# Substitutions in a nanobody directed at a mycobacterial anti-sigma factor antagonist

Target, an anti-sigma factor antagonist from Mycobacteriaceae: MKLTLSVHSSAHAARVRVVGDLDYGTAGLLVDTVSELLRDKGTLRDLHLDFTELAFCDSAGLSSLVRIHQRASAAGMHLHLDHRTPQLDRVLNITGLLEFLTTRPSAQESAESGASAESGESDIG

Starting nanobody (VHH): QVQLQESGGGLVQAGGSLRLSCAASGHTFSNYNMGWFRQAPGKEREFVGAISSSGGLTSYADSVKDRFTISRDNAKNTVYLEMNNLKPEDTAVYYCAAKPASRTGILSQERYDYWGQGTQVTVSS

Folding the sequences together gives this model.
Amino acid sequence: MKLTLSVHSSAHAARVRVVGDLDYGTAGLLVDTVSELLRDKGTLRDLHLDFTELAFCDSAGLSSLVRIHQRASAAGMHLHLDHRTPQLDRVLNITGLLEFLTTRPSAQESAESGASAESGESDIG
Amino acid sequence: QVQLQESGGGLVQAGGSLRLSCAASGHTFSNYNMGWFRQAPGKEREFVGAISSSGGLTSYADSVKDRFTISRDNAKNTVYLEMNNLKPEDTAVYYCAAKPASRTGILSQERYDYWGQGTQVTVSS
Repeated sequence: MKLTLSVHSSAHAARVRVVGDLDYGTAGLLVDTVSELLRDKGTLRDLHLDFTELAFCDSAGLSSLVRIHQRASAAGMHLHLDHRTPQLDRVLNITGLLEFLTTRPSAQESAESGASAESGESDIG
Repeated sequence: QVQLQESGGGLVQAGGSLRLSCAASGHTFSNYNMGWFRQAPGKEREFVGAISSSGGLTSYADSVKDRFTISRDNAKNTVYLEMNNLKPEDTAVYYCAAKPASRTGILSQERYDYWGQGTQVTVSS
């Protein structure tokens, strides 16, 4: 099965519409696309993944969402999993990932922990 | 070397639809990311949207969000711009452009090496 992605960006948010199958063969496209968005500018505050047309998601797909969450959080962005299908919701609940992936970085953590103040080397390539 | 030729422009009423085509000649069309740009009189050329060499990733300017769709047919060496719900502000010369897929991804609007001559789209009230 195939995956296609459609990106719409504004000054502070990017929306990625995810169409098709998010699996072992396709998850790389989504991760690479998000990585490119993160390199664009530090002006993005919100990353929306739109699952309206998601047809399938296996364990590799879930792993890609975990990686995306980690990278977005490291960049101080809030990840949003919009329009999750009933199937995706069920899988996220069974695996215990739903709350983790929908939790945004604390604004106080950004201000106090030095995550924003300790620039440099901890980025994941 | 890639040569690009747009077609399908013309006069259309506001709210109408139009499909532009861009035929590519030369070797290795499937190795190029393709973009659509437009330029209204007296204004700078602006990005409309782009599609990756495989067709798996598209990106669009906010001004055309949900109204324009880019697709490609690598067997026919052609990229398309489907324009719906056209508005008078969409009036412009539309340009097709190509850059090697190995350069930057389609989320960067820079470094397009090859350009068509443009096709006029005029949207009347």

The site comprised a target strand and a neighbouring helix. Binder G56 and T58 (CDR2) and Y60 (framework) paired backbone to backbone with strand residues L5 and V7, while binder L57 (CDR2) and L107 (CDR3) each bridged strand and helix. Numbering is sequential along each chain, not by an antibody scheme. All structures and changes in binding were computed rather than measured.

Each variant was compared with the template, the best design up to that point.

## 1. S59D

Binder S59, in CDR2, only grazed target V7. Its substitution by aspartate was computed to be strongly unfavorable. No reliable pose emerged, possibly because a carboxylate is costly to bury beside valine.

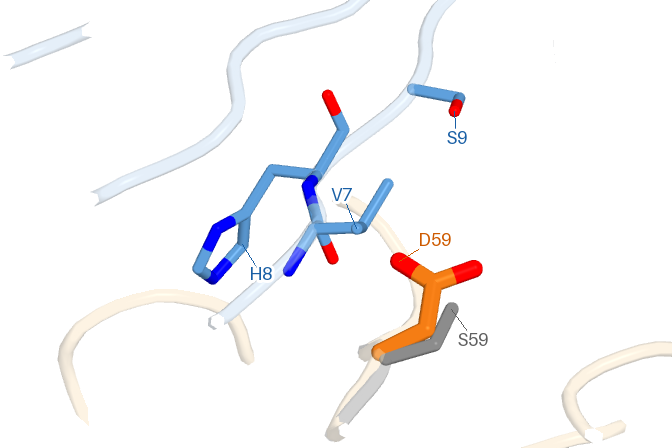
S59D laid onto the earlier pose near target V7, H8 and S9, with the old side chain gray, the new one orange and target residues blue. The close-ups each come from a single predicted structure, whose polar contacts are dashed; the text counts only contacts that most of the models share.

## 2. G105I

Isoleucine replaced CDR3 residue G105, which had marginal contact with target E36. The variant was a poorer predicted binder and could not be placed with confidence. The loop may depend on glycine's small size or backbone freedom.

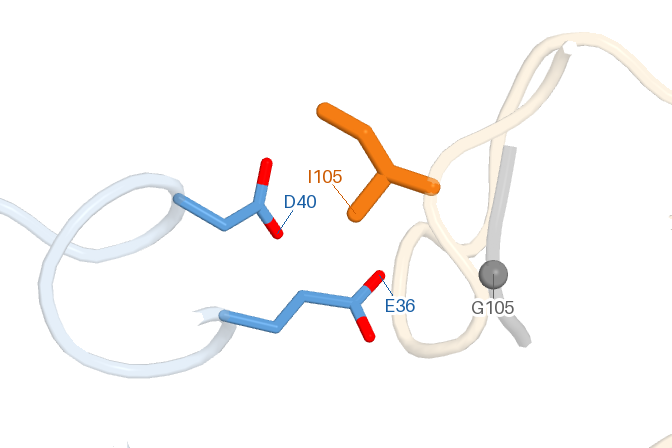
G105I with target E36 and D40.

## 3. G56R and S59G

In CDR2, G56 paired with the backbone of target L5, and S59 lightly touched target V7. Together the substitutions were computed to be favorable, and both entered the template. These contacts were unchanged, so they neither explained the gain nor showed which substitution produced it.

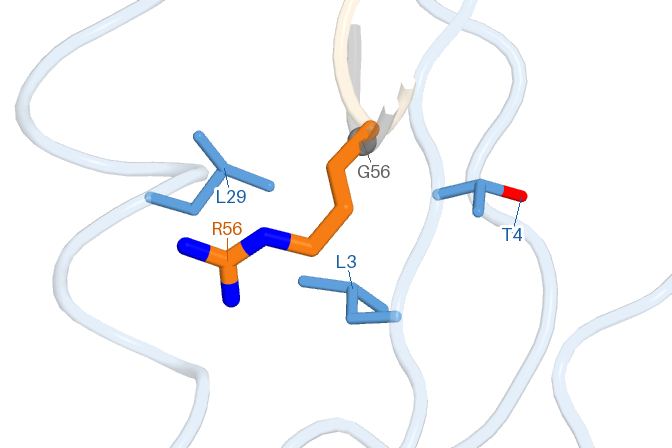
G56R with target L3, T4 and L29.

## 4. L57I and G59Q

Binder L57 rested against target L5 and T33, while G59 skimmed target V7. This variant was a much poorer predicted binder. I57 exchanged target L5 for L29, which binder R56 also reached, and Q59 only brushed target V7 and S9. Binder T58 lost a hydrogen bond to the target L5 backbone, suggesting that either substitution may have strained the strand pairing.

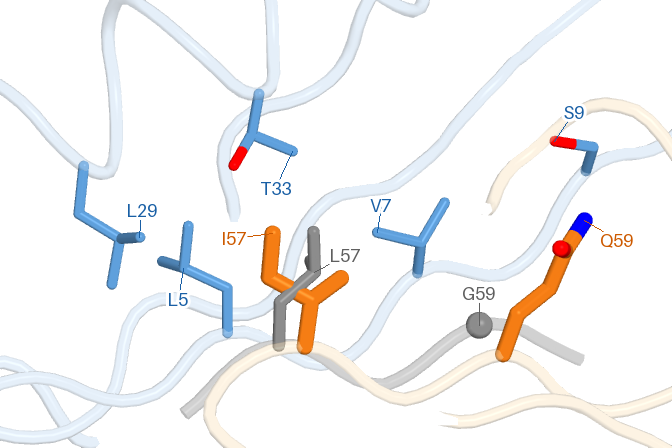
L57I and G59Q with target L5, V7, S9, L29 and T33.

## 5. T104S and L107W

In CDR3, T104 had no persistent contact, whereas L107 lay against target V7, E36 and L37 and hydrogen-bonded to E36 through its backbone. The pair gave a better predicted binder, which became the template.

W107 lacked that bond but extended the packing to target D40 and K41. S104 contacted target E36 and hydrogen-bonded to R39. Binder Y60 and D62 gained backbone pairing with target S9, although binder I106 lost its backbone bond to E36. The larger indole plausibly covered more of the helix, but neither substitution was tested alone.

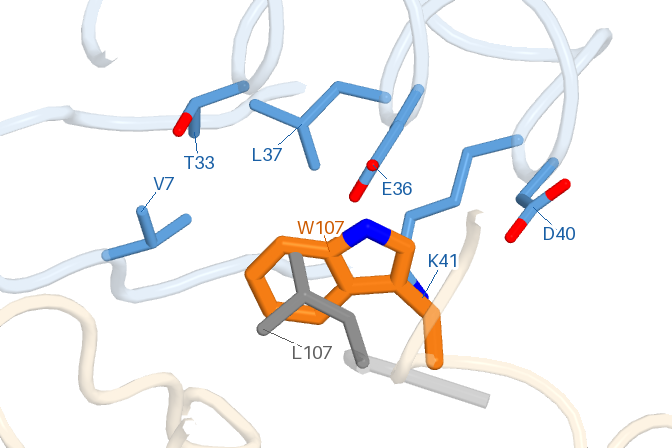
L107W with target V7, T33, E36, L37, D40 and K41.

## 6. G105S

The backbone of binder G105 now hydrogen-bonded to target E36. Serine here was computed to be highly unfavorable. It touched E36 and bonded to target D40 instead, while binder S104 lost its contacts and binder R111 lost a salt bridge to D40. Even a small side chain appeared to disturb a loop shape that glycine allowed.

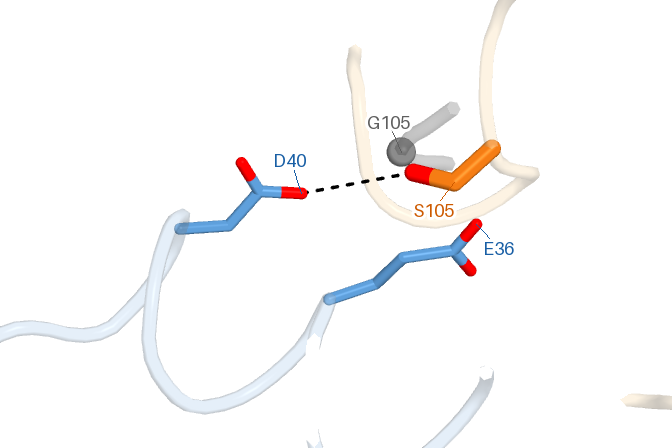
G105S with target E36 and D40.

## 7. S104A

Alanine replaced binder S104, which contacted target E36 and hydrogen-bonded to R39. Predicted binding was essentially unchanged, and the template kept serine. A104 retained only the E36 contact, implying that the hydrogen bond contributed little.

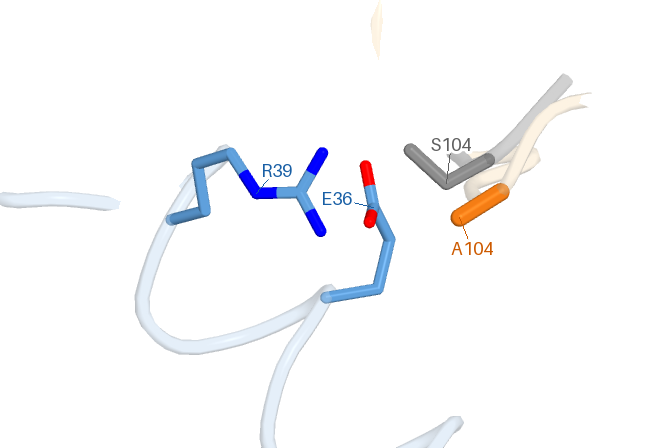
S104A with target E36 and R39.

## 8. I106F

CDR3 residue I106 made only glancing contact with target E36 and D40. Phenylalanine was computed to be favorable and was carried forward. Its backbone hydrogen-bonded to both residues, and the binder W107 backbone also engaged D40. The bonds from binder S104 to target R39 and from binder R111 to D40 disappeared. The ring probably acted indirectly, settling the loop backbone against the acidic helix.

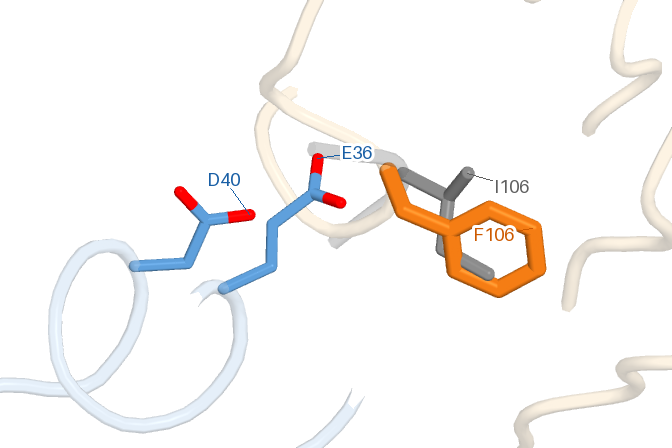
I106F with target E36 and D40.

## 9. G105Y and S108K

In CDR3, G105 bonded through its backbone to target E36, and S108 scarcely reached target D40. A far poorer predicted binder resulted. Y105 lay against D40 and K108 formed a salt bridge with it, but backbone bonds from binder F106 to E36 and from binder Y60 to target S9 were lost. Removing glycine was a likely cause, given the earlier variants, although lysine may have contributed.

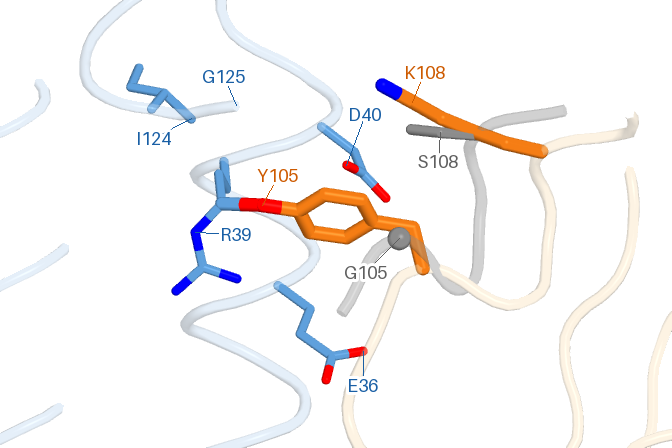
G105Y and S108K with target E36, R39, D40, I124 and G125.

## 10. L57M and F106T

Binder L57 sat against target L5 and T33, and the F106 backbone engaged target E36 and D40. Changing both was computed to be strongly unfavorable. With no dependable pose, the loss could not be assigned to either the flexible methionine or the smaller, polar threonine.

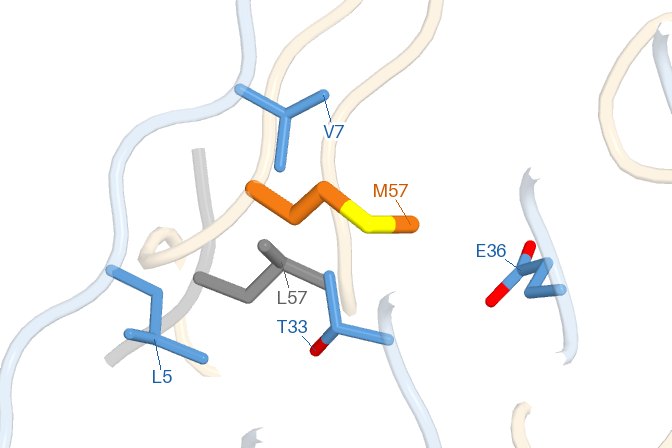
L57M with target L5, V7, T33 and E36.

## 11. R56W and L57W

Binder R56 paired with the target L5 backbone and touched T4 and the like-charged K2, while binder L57 contacted target L5 and T33. The double tryptophan variant was a much poorer predicted binder. The pose shifted: W56 and T58 of the binder now paired with target L3, W57 met target L3 and L29, and backbone bonds to target V7 and S9 were lost. The bulky rings seemed to push the strands out of register.

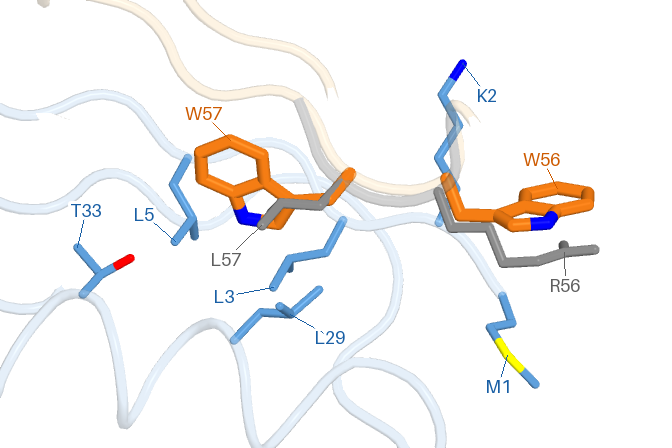
R56W and L57W, with the old binder laid onto the new pose, near target M1, K2, L3, L5, L29 and T33.

## 12. L57W and W107N

Binder L57 contacted target L5 and T33, while W107 covered target V7, E36, L37 and D40. The combination was computed to be very unfavorable, and no credible complex was obtained. Crowding at position 57, lost nonpolar surface at 107, or both could have been responsible.

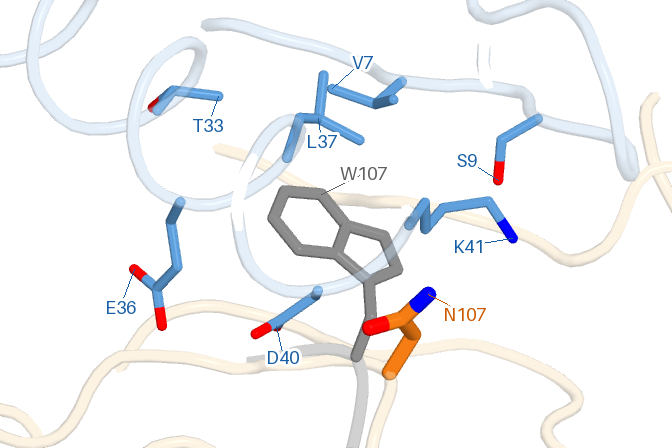
W107N laid onto the earlier pose near target V7, S9, T33, E36, L37, D40 and K41.

## 13. G59S and S104P

Binder G59 lay just within reach of target V7, as did binder S104 of target E36 and R39. These substitutions yielded a poorer predicted binder. S59 packed against V7 and bonded to its backbone, and P104 grazed E36, but binder Y60 and D62 lost their pairing with target S9. Serine may have displaced the strand, or proline may have constrained CDR3.

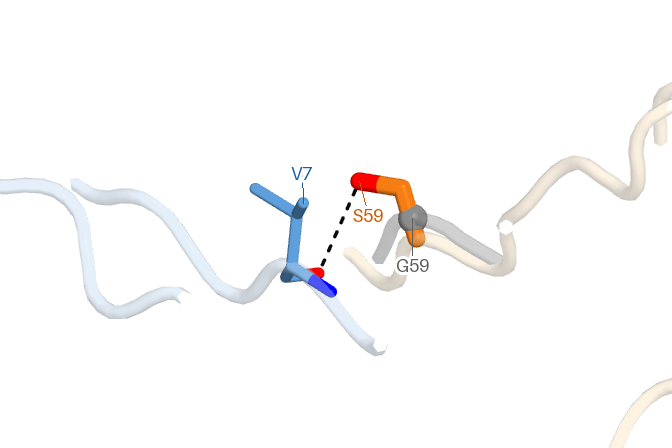
G59S with target V7.

## 14. F106H

Histidine replaced binder F106, whose backbone bonded to target E36 and D40. The change was computed to be highly unfavorable. H106 touched and hydrogen-bonded to E36 but no longer engaged D40, and packing against target K2 and S9 was lost elsewhere. A ring alone seemed insufficient, with phenylalanine's nonpolar character probably mattering too.

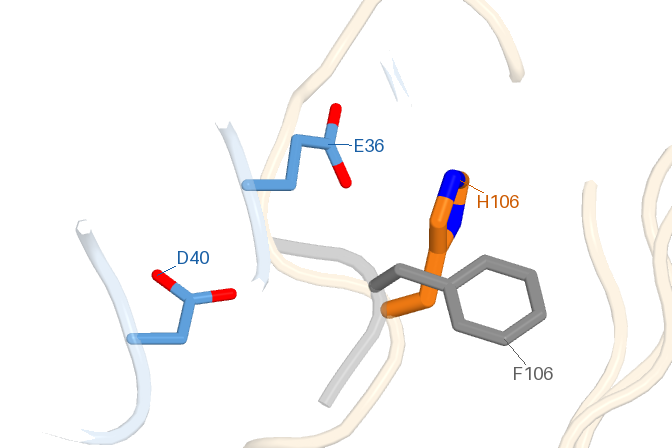
F106H with target E36 and D40.

## 15. F106D

Binder F106, with its backbone bonds to target E36 and D40, was changed to aspartate. This was a far poorer predicted binder, without a trustworthy pose. Repulsion from those acidic residues probably compounded the loss of a nonpolar side chain.

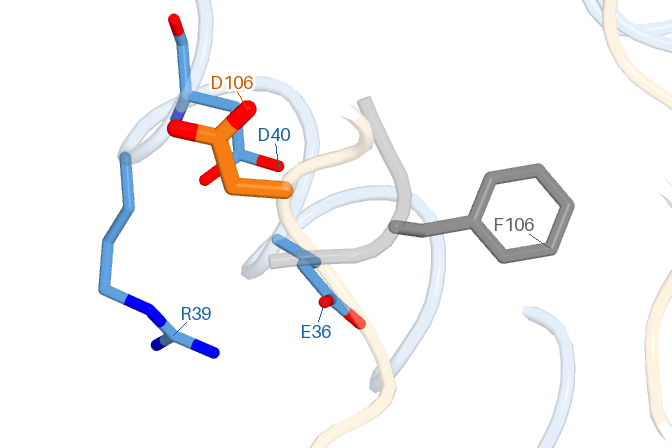
F106D laid onto the earlier pose near target E36, R39 and D40.

## Final design and preferences of the target

The best design carried G56R, S59G, T104S, I106F and L107W: QVQLQESGGGLVQAGGSLRLSCAASGHTFSNYNMGWFRQAPGKEREFVGAISSSGRLTGYADSVKDRFTISRDNAKNTVYLEMNNLKPEDTAVYYCAAKPASRSGFWSQERYDYWGQGTQVTVSS

It was a far better predicted binder than the starting nanobody, and its interface was modelled with confidence.

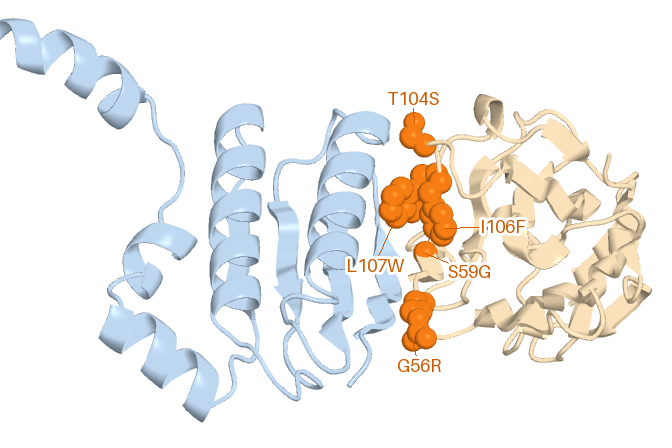
The final complex, with the target pale blue, the binder pale orange and side chains that differ from the start as orange spheres.

Along the target strand, the predictions favored backbone pairing of binder positions 56, 58, 60 and 62 with target L5, V7 and S9. Leucine was preferred at binder position 57, against target L5 and T33, although its replacements were never tested alone. Arginine at 56 and glycine at 59 were favored as a pair.

At the helix, they favored a CDR3 that presented its backbone to target E36 and D40, with glycine at 105 and nonpolar phenylalanine at 106. Tryptophan at 107, introduced together with S104, spanned target V7 and L37. Binder position 104 accepted serine or alanine.

The predictions argued against any side chain at binder position 105, polar or acidic residues at 106, aspartate at 59, and paired bulky rings at 56 and 57. New side-chain hydrogen bonds or salt bridges did not rescue variants that gave up backbone bonds to the target strand.